# Mutating a nanobody against a Methylobacterium DUF6894 protein

The target was a DUF6894 domain-containing protein from Methylobacterium.

Target sequence: MPRYYFHYQDHVTSLDEDGLELADQHAARVQAVVAAAEMLKDLGGTFWDSPNWRFWVTDESGAEVCALRIAPG

Starting nanobody, numbered sequentially rather than by an antibody scheme: QVQLVESGGGLVQAGGSLRLSCAASGFTLSRSVARWYRQAPGKEREWVAAIKVGSGSTYYADSVKGRFTISRDNAKNTVYLQMNSLKPEDTAVYYCNVFRFRVGSPSGNYWGQGTQVTVSA

A model of the two together, with the target as the first chain:
């Protein structure tokens, strides 16, 4: 199964060095939405302490599969 | 049982220095990003500095660059903020935060109680 890497950023870029094996790019996009929601849940009020959050997924070649930007309105 | 405990705050004259400590217990900091925030009375909390505890890479808000230095001691499971050339506008409660998220792994968002820094003119 291909491996996908789930990265995020506020003032600091946090790269995923472990990744997760998923069936294909579609599965990775679905997992990206789930993972972003879990990140927001765990951030809670800390979300408001940064200007914006970027969440993105790469494949084993480093190519970007998808990205999300999440920011205070 | 996870805790972050800040210490080292106090009263200092402008131009002075303080060193804040953030000691972690119940988990190991080495794969975390540790952050310092501050909040002055009547103001929103603002980000000050961050360190990737593993690699030692550091990041600073523009307002503190050149005056503040974030560091870590992995053997003591502790992060530090060295504050030099302090100004009255640095007066705030300083908070240590560790946010740790990775897909497929347990996550955490931990805050200390804060330590008061007061800089007199």
């Amino acid at each position: 199964m291909p491996r996908y890497y789930f990265h995020y950023q506020d003032h600091v870029t946090s790269l995923d060095e472990d990744g997760l094996e998923l069936a294909d790019q579609h599965a990775a996009r679905v997992q990206a939405v789930v993972a972003a929601a879990e990140m927001l849940k765990d951030l809670g009020g800390t979300f408001w302490d940064s200007p914006n959050w970027r969440f993105w997924v790469t494949d084993e070649s480093g190519a970007e599969v998808c990205a999300l930007r999440i920011a205070p309105g | 049982q996870v805790q972050l405990v800040e210490s080292g705050g106090g009263l200092v004259q402008a131009g002075g220095s303080l060193r804040l400590s953030c000691a972690a217990s119940g988990f190991t900091l080495s794969r975390s990003v540790a952050r310092w925030y501050r909040q002055a009375p009547g103001k929103e909390r603002e980000w000050v500095a961050a360190i990737k505890v593993g690699s030692g890479s550091t990041y600073y808000a523009d307002s503190v660059k050149g005056r503040f230095t974030i560091s870590r001691d992995n053997a003591k499971n502790t992060v530090y903020l060295q504050m030099n050339s302090l100004k009255p506008e640095d007066t705030a409660v300083y908070y240590c935060n560790v946010f740790r998220f990775r897909v497929g792994s347990p996550s955490g968002n931990y805050w200390g109680q804060g330590t008061q820094v007061t800089v007199s003119a």

All structures, and all judgments of whether a mutation strengthened, weakened or maintained binding, came from computation rather than measurement.

## N109D

The CDR3 mutation N109D was predicted to be deleterious. Asparagine had formed hydrogen bonds with target T46 and the backbone of target D42 and L43. Aspartate held only T46, and binder F101 lost its backbone hydrogen bond to target Y8. A carboxylate cannot donate hydrogen bonds to backbone carbonyls as an amide can, which may explain the result.

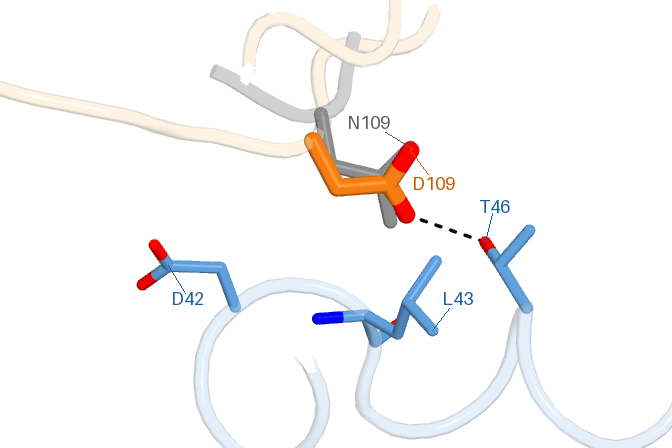
N109D with target D42, L43 and T46, showing the old side chain in gray, the new one in orange and target residues in blue. Here and below, any dashes link polar atoms that lie close in one sampled model; only those that persist from model to model count as bonds in the text.

## F99D

F99D, also in CDR3, was inferior by the score to the starting design, which remained the incumbent. The phenylalanine had rested against target Y8, M39, D42, L43 and W53, whereas the mutant could not be placed reliably. A negative charge probably suited this largely hydrophobic patch poorly, especially beside target D42.

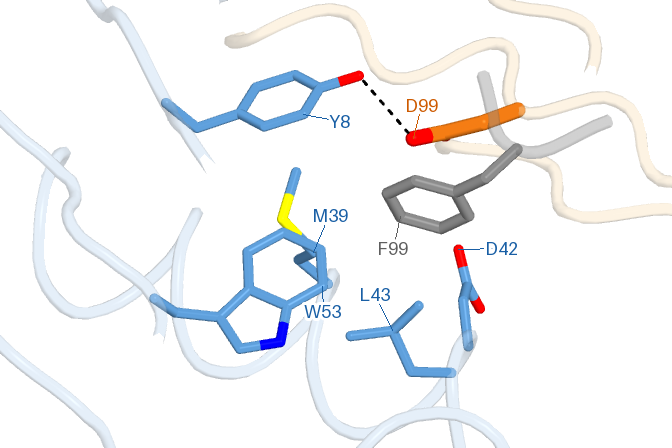
F99D with target Y8, M39, D42, L43 and W53.

## A50V

In CDR2, A50V was predicted to be strongly deleterious. Alanine had only grazed target V12, and with valine no dependable complex emerged. The site may have lacked room for a side chain that branches next to the backbone, although there were no new contacts to confirm this.

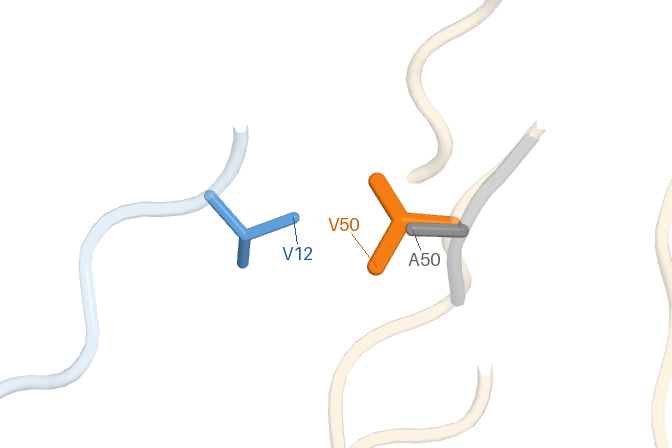
A50V with target V12, the mutant laid onto the earlier design's pose.

## V33I and F101V

A mutant combining V33I in CDR1 with F101V in CDR3 was inferior by the score. Binder V33 had touched target V12, while binder F101 had lain against target Y8, A35, E38 and M39. The mutant's position on the target was uncertain. Loss of the broad aromatic face was a plausible cause, but the effects of the two mutations could not be separated.

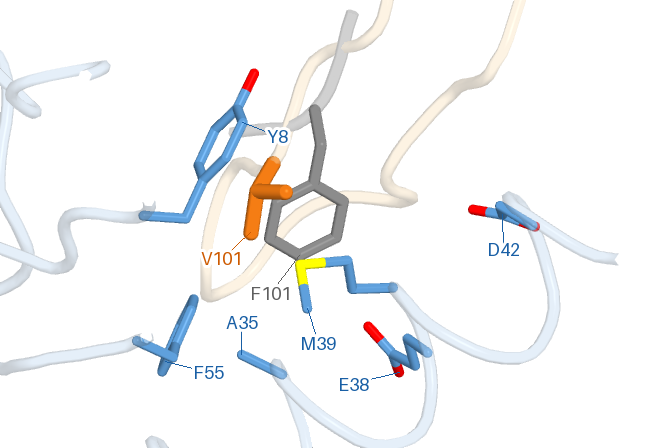
F101V with target Y8, A35, E38, M39, D42 and F55.

## F99V and N109Y

Together, the CDR3 mutations F99V and N109Y were predicted to be strongly deleterious. One removed the ring from the hydrophobic patch around target Y8 and L43. The other put a bulky phenol where a compact amide had bonded to target D42, L43 and T46. No trustworthy arrangement was found, and either change could have been responsible.

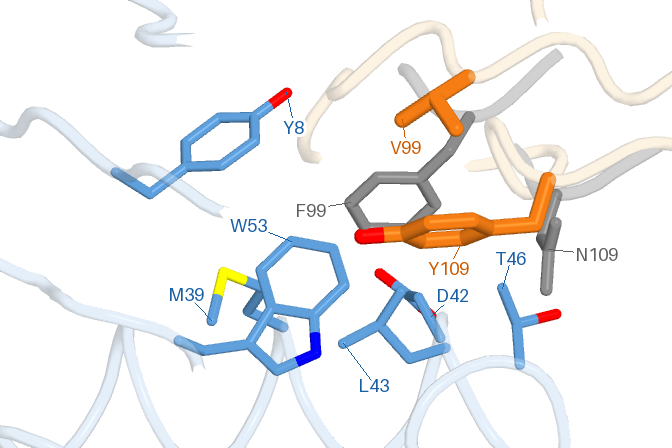
F99V and N109Y with target Y8, M39, D42, L43, T46 and W53, the mutant laid onto the earlier design's pose.

## V103I

V103I, in CDR3, was predicted to be neutral, and the incumbent stayed. Isoleucine preserved valine's contacts with target F6, Q31 and A35 and also reached target L20. The site apparently had room for another methylene group, but the added contact brought no clear advantage.

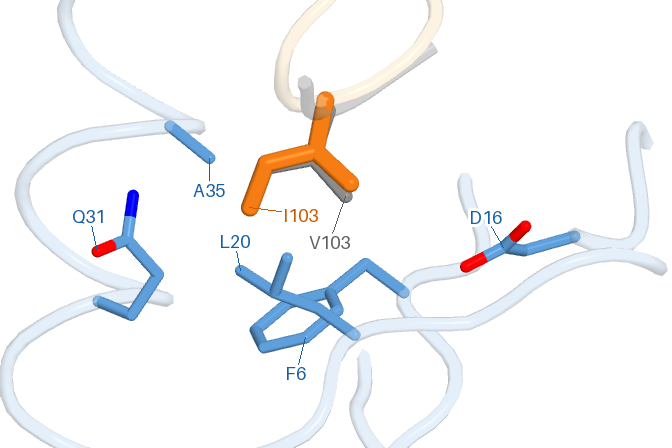
V103I with target F6, D16, L20, Q31 and A35.

## A50L and S107G

Pairing A50L in CDR2 with S107G in CDR3 gave a mutant inferior by the score. Leucine engaged target V12 more fully than alanine had, but binder V33 lost contact with that same residue. Glycine gave up serine's hydrogen bond to target D42 and scarcely met it. Binder F99 also left target D42, and the backbone bond from binder F101 to target Y8 disappeared. These losses may have outweighed the new packing, though neither mutation was tested alone.

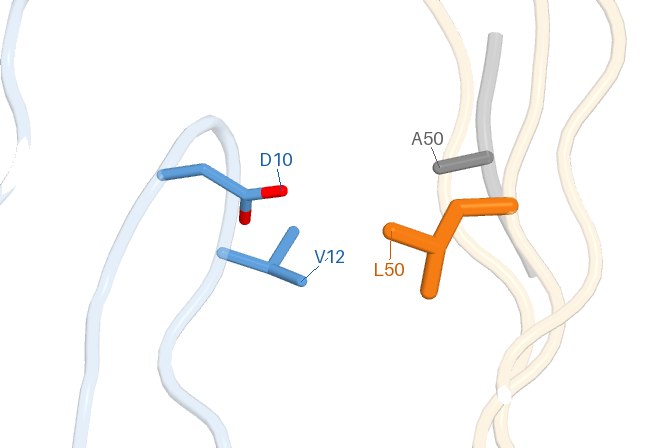
A50L with target D10 and V12.

## L29S

The CDR1 mutation L29S was predicted to be beneficial, and this mutant became the incumbent. Neither leucine nor serine touched the target consistently, and the only change noted elsewhere was that binder F99 lost contact with target M39. The contacts therefore did not explain the gain.

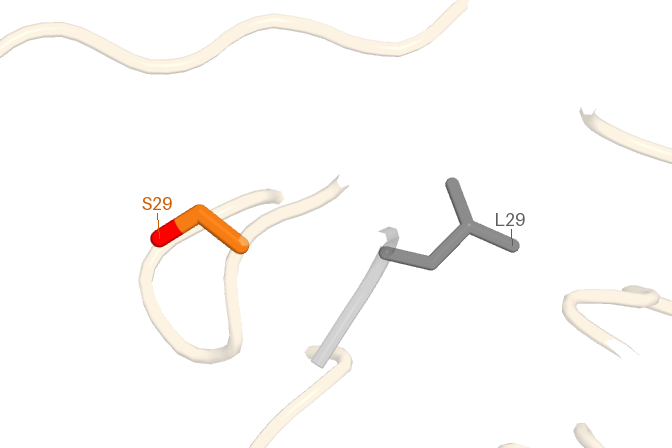
L29S, with the old binder laid onto the new pose and no target residue close enough to draw.

## V103P

Against the L29S incumbent, V103P in CDR3 was inferior by the score. Proline still met target F6 and A35 but no longer reached Q31. Since isoleucine had been tolerated here, the likely difficulty was proline's ring, which restricts the backbone and removes its amide hydrogen.

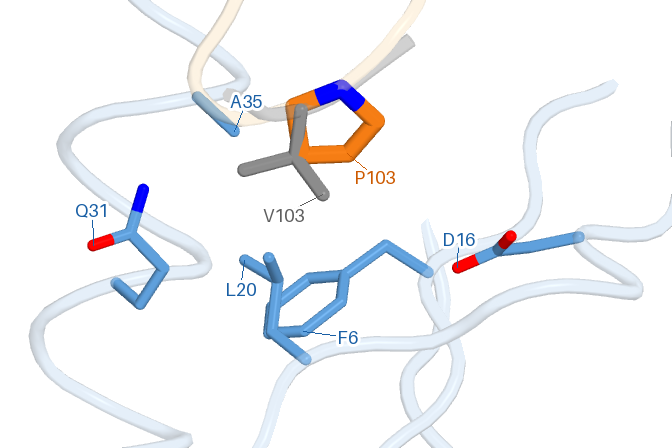
V103P with target F6, D16, L20, Q31 and A35.

## F99I

F99I was predicted to be deleterious. In the incumbent, this CDR3 phenylalanine spanned target Y8, D42 and L43, while isoleucine reached only Y8. Binder F101 also lost target E38, and binder V103 lost target A35. Hydrophobicity alone thus seemed insufficient: the ring's reach and flat shape may have helped to seat the whole loop.

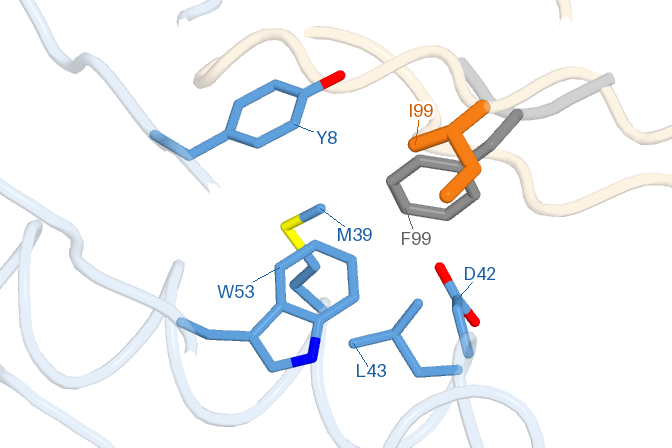
F99I with target Y8, M39, D42, L43 and W53.

## F101I

The same exchange further along CDR3, F101I, was far inferior by the score. The incumbent's ring covered target Y8, A35, E38, M39 and F55, but the mutant had no well-defined placement. A branched aliphatic side chain was probably a poor shape for a surface that accommodated a flat ring.

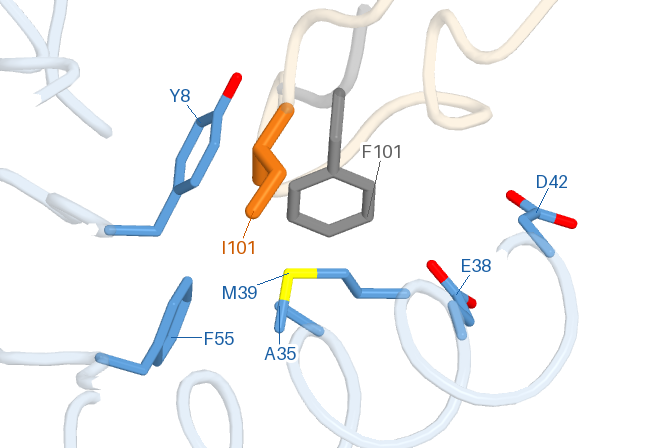
F101I with target Y8, A35, E38, M39, D42 and F55.

## S29L and F101L

The CDR1 reversion S29L, combined with F101L in CDR3, was predicted to be strongly deleterious. Binder position 29 still made no lasting contact. L101 met target F6 and A35, abandoning Y8, E38, M39 and F55, and the nanobody shifted. Binder R35 gained contacts with target Y8 and S14, and binder E44 with target G45. Meanwhile, binder Y37 and R45 released target D49, and binder K52 lost its bond to the backbone of target T13. Because a favorable mutation was also undone, F101L could not take all the blame.

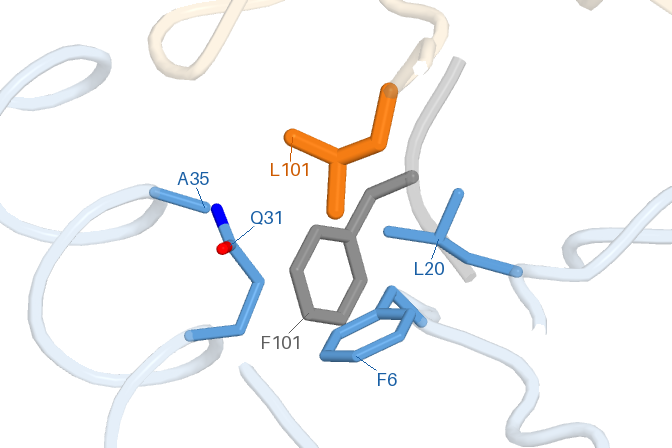
F101L with target F6, L20, Q31 and A35, the old binder laid onto the new pose.

## R102K

By the score, the CDR3 mutant R102K was comparable to the incumbent, which was retained. Arginine had formed salt bridges with target D16 and D18 and a hydrogen bond to the backbone of target G19. Lysine kept only the packing and salt bridge with D18. A positive charge near that aspartate may have been sufficient, although no uncharged residue was tried.

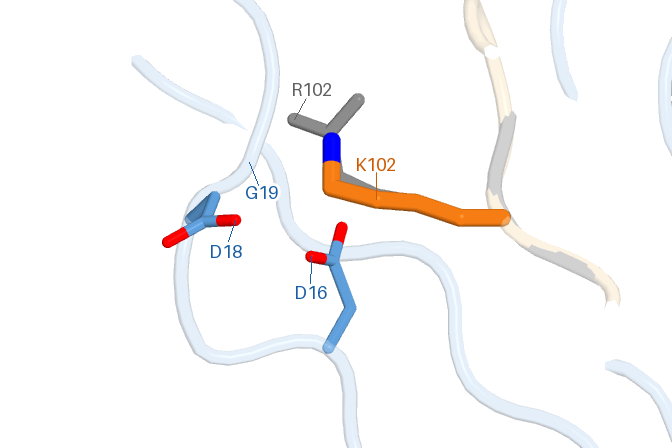
R102K with target D16, D18 and G19.

## F101S

F101S was inferior by the score. At this CDR3 position, serine still touched target Y8 and M39 and made a backbone hydrogen bond to Y8, while binder F99 regained target M39. The ring's contacts with target A35, E38 and F55 were gone. Serine cost less than isoleucine had, suggesting that underfilling this site was less disruptive than filling it with an ill-fitting shape.

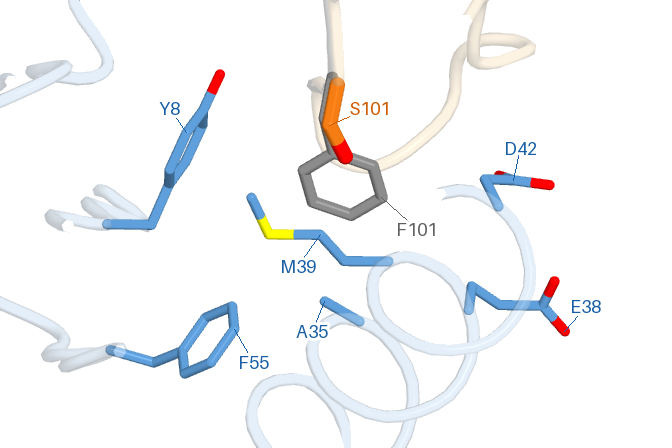
F101S with target Y8, A35, E38, M39, D42 and F55.

## F101W and S107N

The CDR3 pair F101W and S107N was predicted to be neutral and was not carried forward. Tryptophan kept contact with target Y8, A35, M39 and F55, lost E38, and added packing and a hydrogen bond to D42. Asparagine lost serine's bond to target D42 and merely brushed it, while binder V103 gained target L20. A larger aromatic ring appeared acceptable, though opposing effects of the two mutations may have cancelled.

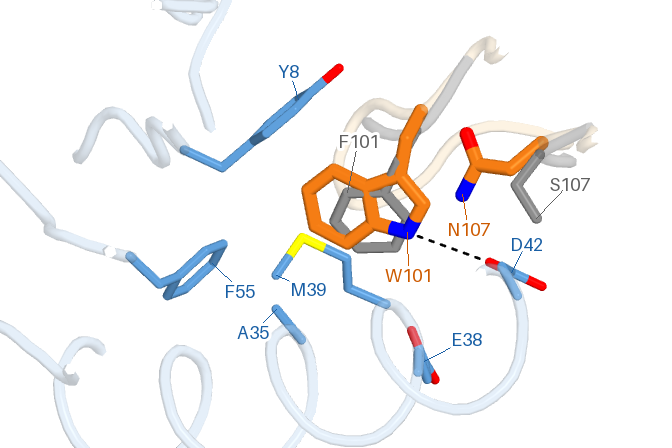
F101W and S107N with target Y8, A35, E38, M39, D42 and F55.

## K52L

K52L, in CDR2, was superior by the score and joined L29S in the incumbent. Leucine stayed against target V12 but lacked lysine's hydrogen bond to the backbone of target T13. Binder R31 exchanged its salt bridge with target D18 for contact with target D16 and hydrogen bonds to target S14 and the F6 backbone. Binder F101 lost target A35 and E38. The gain may have come from giving V12 an uncharged, hydrophobic partner, from the rearrangement of R31, or from both.

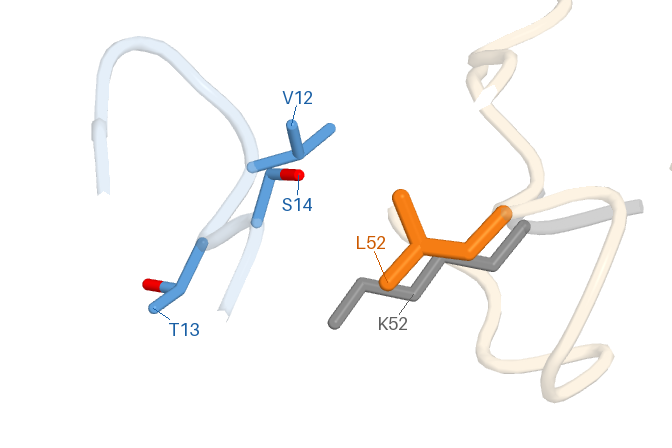
K52L with target V12, T13 and S14.

## V33F

In CDR1, V33F was predicted to be strongly deleterious. Phenylalanine kept valine's contact with target V12 and extended to target Y8, and binder F101 recovered target A35. However, binder L52 lost target V12, and binder S107 no longer rested against target D42. The ring probably crowded its neighbors, making its own new contact at their expense.

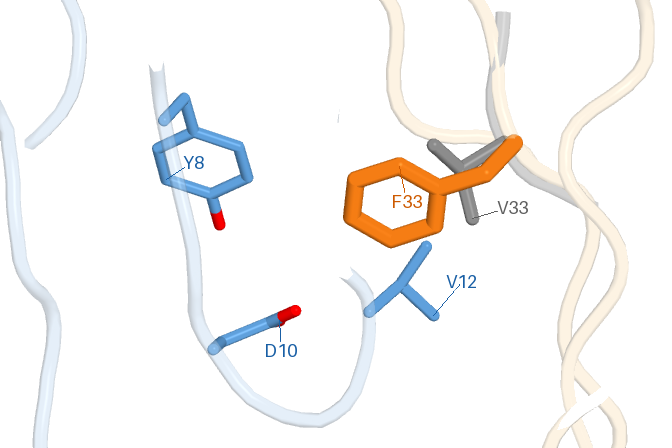
V33F with target Y8, D10 and V12.

## R35H and G104T

The mutant carrying R35H in CDR1 and G104T in CDR3 was superior by the score and became the incumbent. Histidine gave up arginine's salt bridge with target D10 and made no persistent contact. Threonine lay against target L20, where glycine had lacked a steady partner. Binder V103 gained a backbone hydrogen bond to target Q31, and framework W111 of the binder lost its packing against target T46. Better seating of CDR3 was a plausible explanation, but neither mutation was isolated.

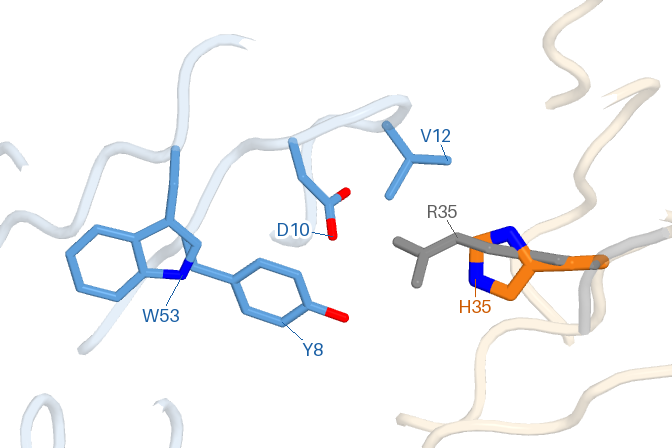
R35H with target Y8, D10, V12 and W53.

## L29S, R35H, K52L and G104T together

The best design overall carried L29S, R35H, K52L and G104T. It was far superior to the starting nanobody by the score, and its interface was predicted with confidence.

Final sequence: QVQLVESGGGLVQAGGSLRLSCAASGFTSSRSVAHWYRQAPGKEREWVAAILVGSGSTYYADSVKGRFTISRDNAKNTVYLQMNSLKPEDTAVYYCNVFRFRVTSPSGNYWGQGTQVTVSA

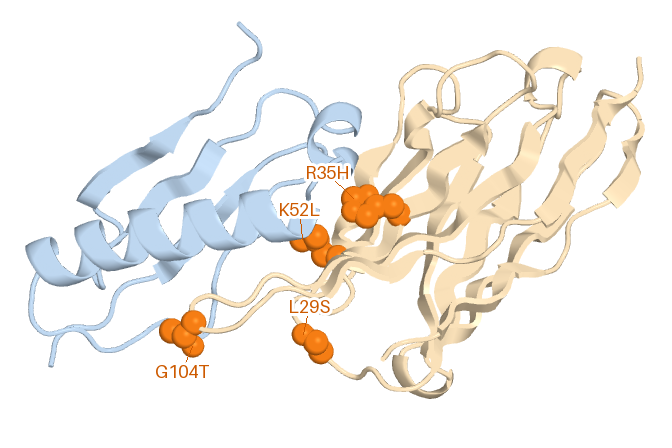
The whole final complex, with the target in pale blue, the binder in pale orange and side chains that differ from the start as orange spheres.

The predictions favored an aromatic core in CDR3, with binder F99 against target Y8, M39 and L43, and binder F101 against target Y8, M39 and F55. Tryptophan at 101 was tolerated alongside S107N, but every mutant with a nonaromatic residue at either position was inferior. Nearby, valine or isoleucine suited binder position 103 beside target F6, and T104, introduced with H35, reached target L20. Either arginine or lysine served at 102.

Around target V12, the predictions favored moderately sized hydrophobic side chains at binder positions 33 and 52, with a small alanine at 50; binder Y59 also touched this valine. Polar binder residues completed the modelled interface: R31 bonded to target F6, S14 and D16, S107 to target D42, and N109 to target T46. Framework Y37 and R45 met target D49, and framework W47 met target H11, although these, like R31 and Y59, were never varied. Serine was preferred to leucine at binder position 29, and the salt bridge to target D10 appeared dispensable.

The changes to avoid in the binder, according to the predictions, were loss of the rings at 99 and 101, aspartate at 99 or 109, proline at 103, and added bulk at 33 or 50.